# Mutations at the interface of a minibinder with cytochrome c6

The target is cytochrome c6 from *Leptolyngbya boryana*.

Target sequence: ADAAAGGKVFNANCAACHASGGGQINGAKTLKKNALTANGKDTVEAIVAQVTNGKGAMPAFKGRLSDDQIQSVALYVLDKAEKGW

Starting minibinder sequence: SLSEKDLKEFLKLADNFEKKFKKKFPDIYNEVKSDKEAYVAFLMNMYHALFYMFVKEKGLSSSLFRRFSRKLRKSHKKIKSKEDIVNLLKQV

Predicted complex (target, then binder):
């Protein structure tokens, strides 16, 4: 798993809602660093859990993405959030 | 069940969202659109989130969203087009 591989996973699976780290459908649900920290999603483990299980508007990706793909996209999100998207 | 009027309204909302996404993020959109599997995944995720918000904002029964979400999860490997997603919505 690595952040670079996560970018393609992100564009296909997350960007409809989260392009540029935003909340394109729900503006309150962004992936900006401050939002991740406030929601307790500022670790790889927390992001992996949410991508795996889904929440509300966000579908569960268990069975759709491999564990490696889920890890890679989580690393990508954290890297981009640290850099400010 | 989801009325024909609400279905038509939702589908228009979804089409408008996709058009706005294409204008706002053309490089992402073009990358995704060029790969059929990626585009189907993009649409499934877009429709899931938009329908959640639509059901909530219109005050419709949350069971409509839960049924749609379940159908997507159970059928995801069989979905090959936008039409397949729309057909699942017709069944909620």
């Amino acid at each position: 798993a690595d952040a670079a591989a996560g970018g393609k996973v992100f564009n296909a699976n997350c960007a409809a809602c989260h392009a540029s780290g935003g909340g394109q459908i729900n503006g309150a649900k962004t992936l900006k660093k401050n939002a991740l920290t406030a929601n307790g999603k500022d670790t790889v483990e927390a992001i992996v859990a949410q991508v795996t299980n889904g929440k509300g508007a966000m579908p569960a990706f268990k069975g759709r993405l491999s564990d490696d793909q889920i890890q890679s996209v989580a690393l990508y999100v954290l890297d981009k959030a640290e850099k400010g998207w | 069940s989801l009325s024909e009027k609400d279905l038509k309204e939702f589908l228009k909302l979804a089409d408008n969202f996709e058009k706005k996404f294409k204008k706002k993020f053309p490089d992402i959109y073009n990358e995704v659109k060029s790969d059929k599997e990626a585009y189907v995944a993009f649409l499934m995720n877009m429709y899931h989130a938009l329908f959640y918000m639509f059901v909530k904002e219109k005050g419709l029964s949350s069971s409509l969203f839960r049924r749609f979400s379940r159908k997507l999860r159970k059928s995801h490997k069989k979905i090959k087009s936008k039409e397949d997603i729309v057909n699942l919505l017709k069944q909620v």

Every structure and binding outcome described here is predicted by computation, not measured.

## Helices 1 and 3 against target A12 and Q24

The first mutant carries A38W in binder helix 3, where the alanine only grazes target A12. It ranks slightly lower than the starting design, which remains the incumbent. W38 packs against A12, but binder V32 loses contact with target N11, and binder F42 loses its backbone hydrogen bond to A12. The bulky indole may push these surfaces apart.

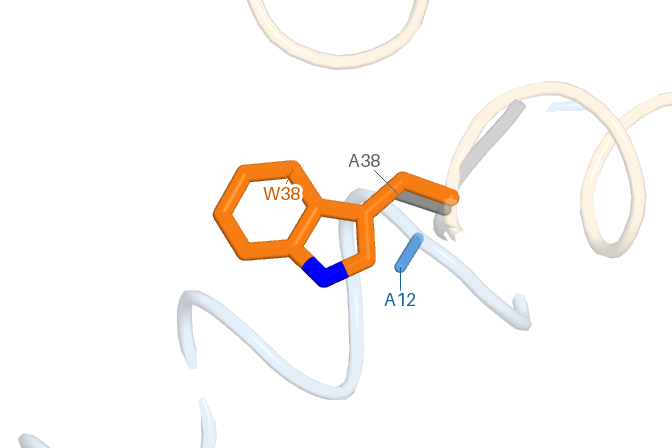
A38W beside target A12, with the old side chain in gray, the new one in orange and the target in blue. Throughout, dashed lines are the polar contacts of just the one model drawn; the discussion ignores those that don't recur across predictions.

K24N shortens a helix 1 side chain that hydrogen-bonds to target Q24. The ranking is essentially unchanged, and the lysine stays. N24 makes no lasting target contact, while binder N45 gains one with target P59. The lysine's hydrogen bond seems to be either minor or easily offset.

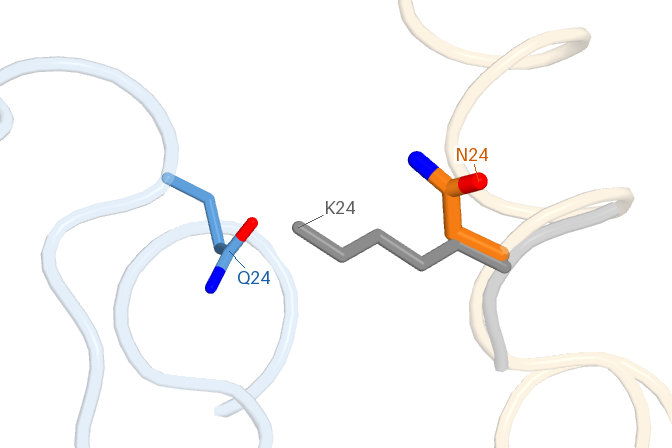
K24N on the binder, shown with target Q24.

A38D puts a carboxylate in place of the alanine that brushes target A12. The mutation is predicted to improve binding slightly, and this mutant becomes the incumbent. D38 rests against A12 and forms a salt bridge with target K8, as binder D35 now also does. A small acidic residue probably complements the lysine without the crowding suggested for tryptophan.

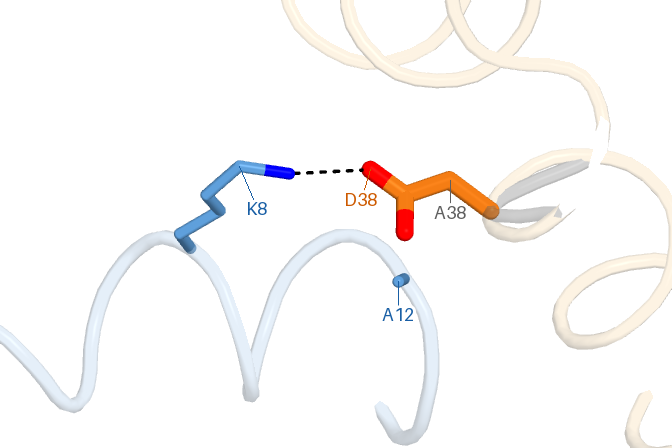
A38D with target K8 and A12.

## Helix 3 and the target loops around I25 and A57

Y52W enlarges a helix 3 aromatic residue lying against target G56 and A57. The mutant ranks about level with the incumbent and is set aside. W52 keeps only the A57 contact. Elsewhere, binder E31 packs against target N11, and binder M53 replaces binder A49 against target I25. The larger ring appears to redistribute contacts without a net gain.

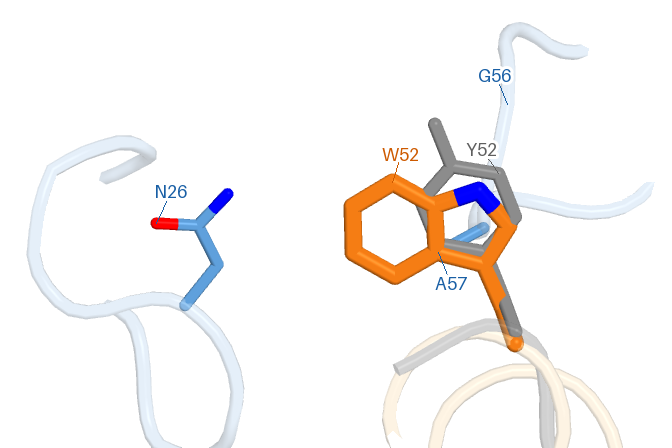
Y52W with target N26, G56 and A57.

M53Y changes the adjacent binder residue, a methionine in only marginal contact with target I25 and N26. This mutant is expected to be a stronger binder, making A38D/M53Y the incumbent. Y53 packs against target I25, N26 and A57 and hydrogen-bonds to N26, although binder A49 loses its contact with I25. The rigid ring likely spans the two target loops better than methionine, while offering a polar group suited to the asparagine.

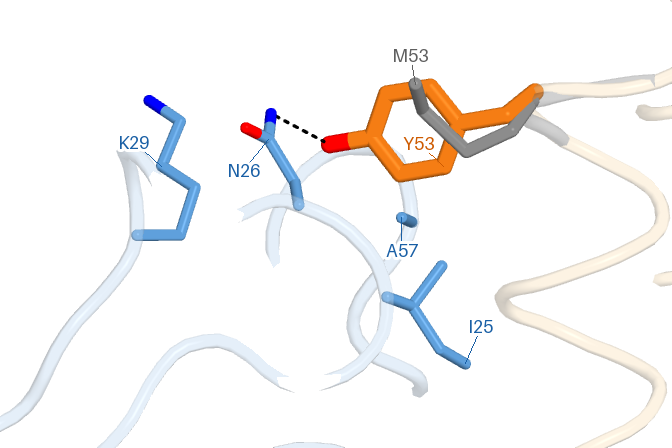
M53Y with target I25, N26, K29 and A57.

## The flanking helices 4, 2 and 1

R73E reverses the charge of a helix 4 residue that has no persistent contact with the target. Predicted binding is about the same, and the mutation is not kept. E73 also makes no stable contact, which may explain the indifference. Binder A49 regains target I25 without evident benefit.

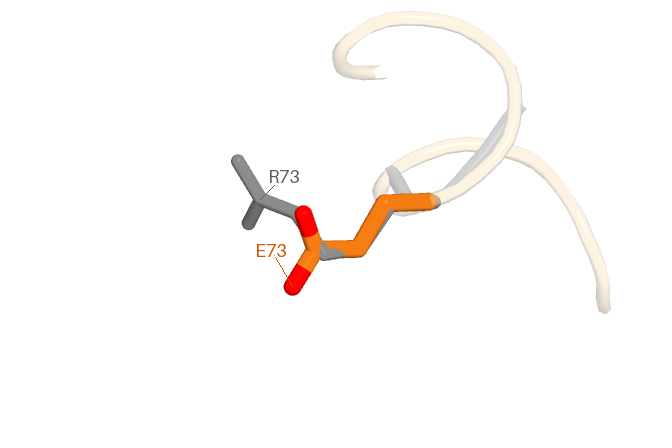
R73E, with no target residue near enough to be drawn.

In helix 2, E31N replaces a glutamate that hydrogen-bonds to target N11. The ranking hardly moves, so the incumbent stands. The shorter N31 only skims N11, suggesting that this hydrogen bond contributes little, as is common for polar contacts that compete with water.

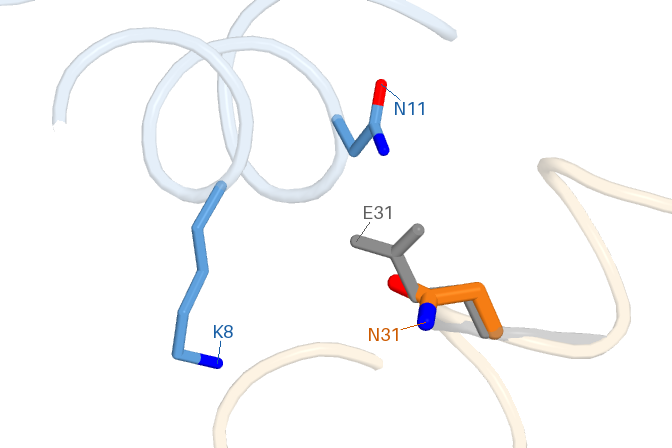
E31N with target K8 and N11.

F21Y adds a hydroxyl to the helix 1 ring that covers target A15, A16 and A19. The mutant ranks alongside the incumbent and is not carried forward. Y21 preserves that packing and hydrogen-bonds to the A15 backbone. However, binder V32 and M46 lose their contacts with target N11 and A16, respectively, and the backbone hydrogen bond between binder F42 and target A12 disappears. These losses may cancel the new bond and a restored contact between binder A49 and target I25.

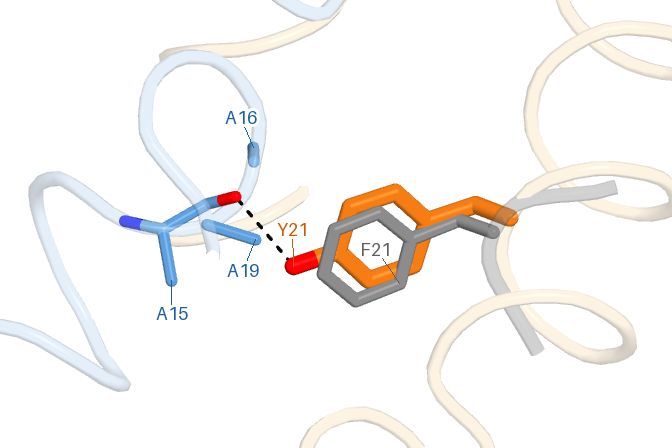
F21Y with target A15, A16 and A19.

Also in helix 1, F17R substitutes a long, charged side chain for a ring resting on target Q24 and I25. No appreciable change in binding is predicted, and the incumbent is retained. R17 still packs against Q24 and hydrogen-bonds to the backbone of target A16 and Q24, but it leaves I25. The polar bonds plausibly just repay the lost packing and the cost of partly burying a charge.

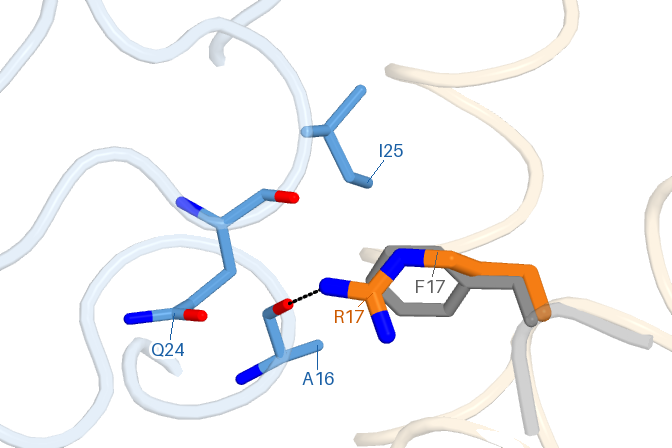
F17R with target A16, Q24 and I25.

## The middle of helix 3

H48W replaces a binder histidine that hydrogen-bonds to the backbone of target A57 and lies against both A57 and target P59. The mutation is predicted to impair binding and is discarded. W48 retains only P59, and a new hydrogen bond from binder N45 to target N13 evidently does not compensate. The compact imidazole probably combines packing and backbone bonding in a geometry that indole cannot match.

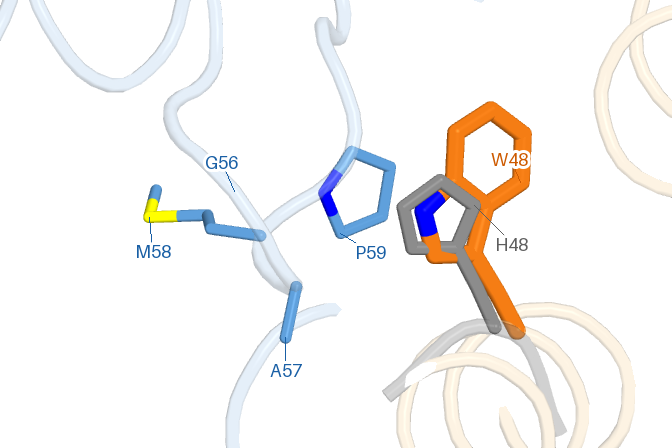
H48W with target G56, A57, M58 and P59.

M46L exchanges one hydrophobic side chain for another where the binder meets target A16. The two designs rank similarly, and methionine is kept. L46 makes the same contact, so either medium-sized nonpolar residue appears adequate to cover the alanine's methyl group.

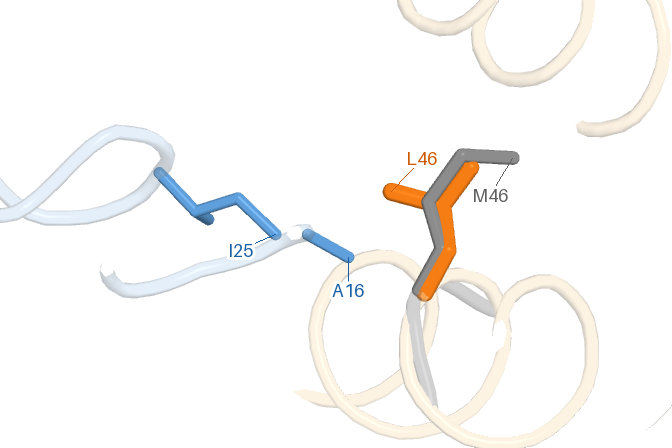
M46L with target A16 and I25.

M44I alters a binder methionine that lies just within reach of target R64. The mutant is expected to be a weaker binder, leaving the incumbent in place. I44 touches R64 just as lightly, so the contacts do not explain the result. One possibility is that a β-branched residue fits less well into the binder's own helix.

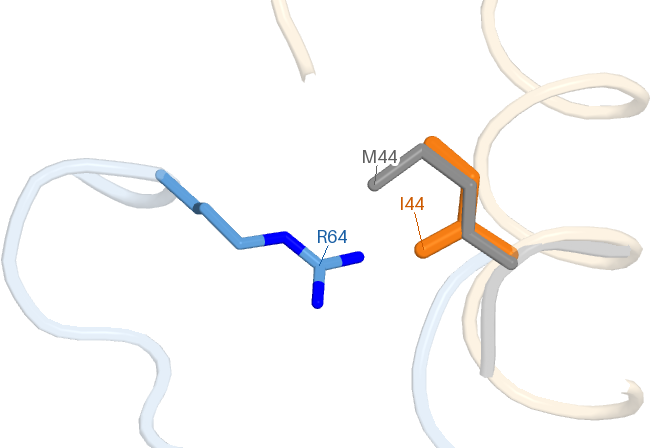
M44I with target R64.

## The target A19–I25 loop and binder helix 4

F25N lies in the loop after binder helix 1, where phenylalanine packs against target A19 and Q24. The mutant ranks lower and is dropped. N25 makes only glancing contact with target A19, S20 and Q24, and binder K24 loses its hydrogen bond to Q24. Since K24N gives up that bond with little effect, the missing aromatic surface is the likelier cause.

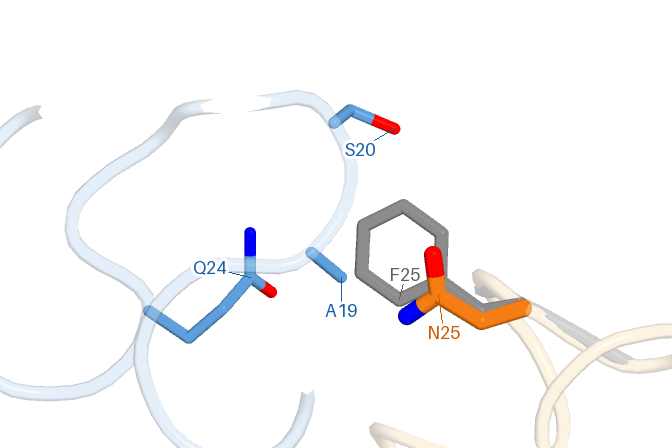
F25N with target A19, S20 and Q24.

F17Q places a neutral amide where the helix 1 phenylalanine contacts target Q24 and I25. It ranks slightly higher, and A38D/M53Y/F17Q becomes the incumbent. Q17 trades the ring's packing for a hydrogen bond to the Q24 backbone, while binder F25 reaches target S20 and binder A49 returns to I25. Arginine bonds to this backbone too, so the small advantage may come from glutamine doing so with less bulk and no charge to bury.

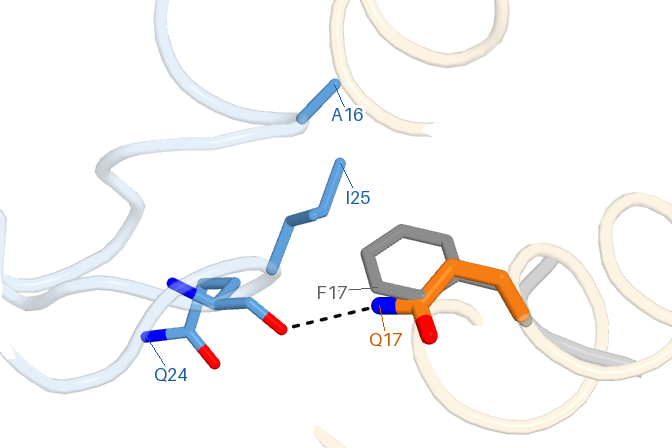
F17Q with target A16, Q24 and I25.

S63L introduces a hydrophobic side chain at a helix 4 serine that makes no sustained target contact. Predicted binding is effectively unaltered, and the serine is retained. L63 does not engage the target either, so its added nonpolar surface presumably offers the interface nothing.

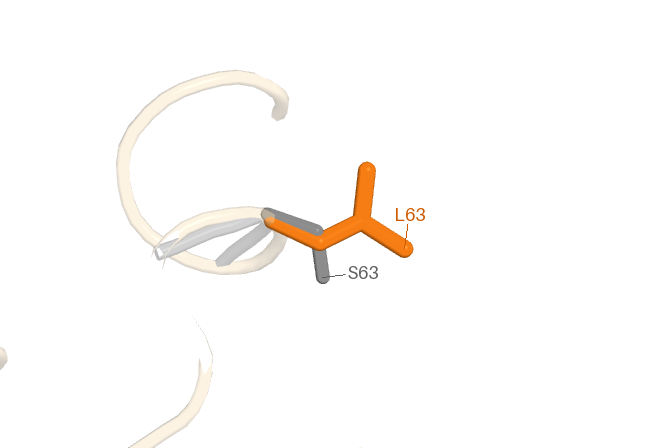
S63L, with no target residue close enough to appear.

## The interface as a whole

The best design overall is F17Q/A38D/M53Y. It ranks far higher than the starting design, although its interface is predicted with only moderate confidence.

Final sequence: SLSEKDLKEFLKLADNQEKKFKKKFPDIYNEVKSDKEDYVAFLMNMYHALFYYFVKEKGLSSSLFRRFSRKLRKSHKKIKSKEDIVNLLKQV

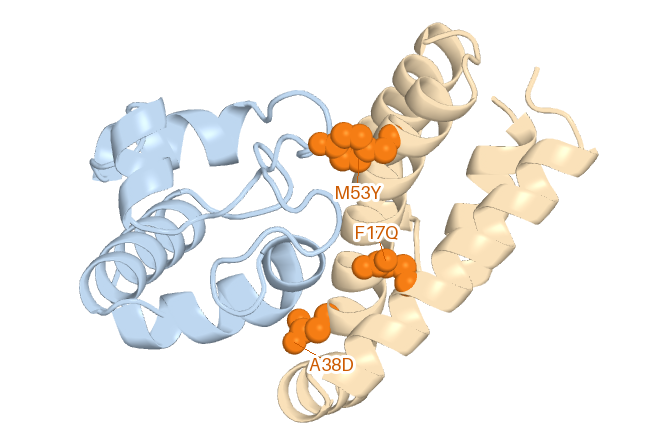
The final complex, with the target in pale blue, the binder in pale orange and the side chains that differ from the start as orange spheres.

The predictions favor a binder that covers the target's small side chains with rings and adds well-placed hydrogen bonds. The clearest support is for tyrosine at binder position 53, spanning target I25, N26 and A57; histidine at 48, bonded to the target A57 backbone; and phenylalanine at 25, over target A19, S20 and Q24. Smaller preferences are for a neutral amide at binder position 17 and a small acidic residue at 38, although the salt bridges to target K8 do not persist in the final model.

Binder positions 21 and 52 accept the alternative aromatic residues tried, and 46 accepts methionine or leucine. The hydrogen bonds from binder K24 and E31 each appear dispensable. Binder F42 and N45 bond to the target backbone at A12 and N13, respectively, but no mutant tests their importance.

The predictions give no reason to alter binder positions 63 and 73, which lie off the interface. They disfavor tryptophan at 48 and, slightly, at 38, as well as isoleucine at 44 and a small polar residue such as asparagine in place of the ring at 25.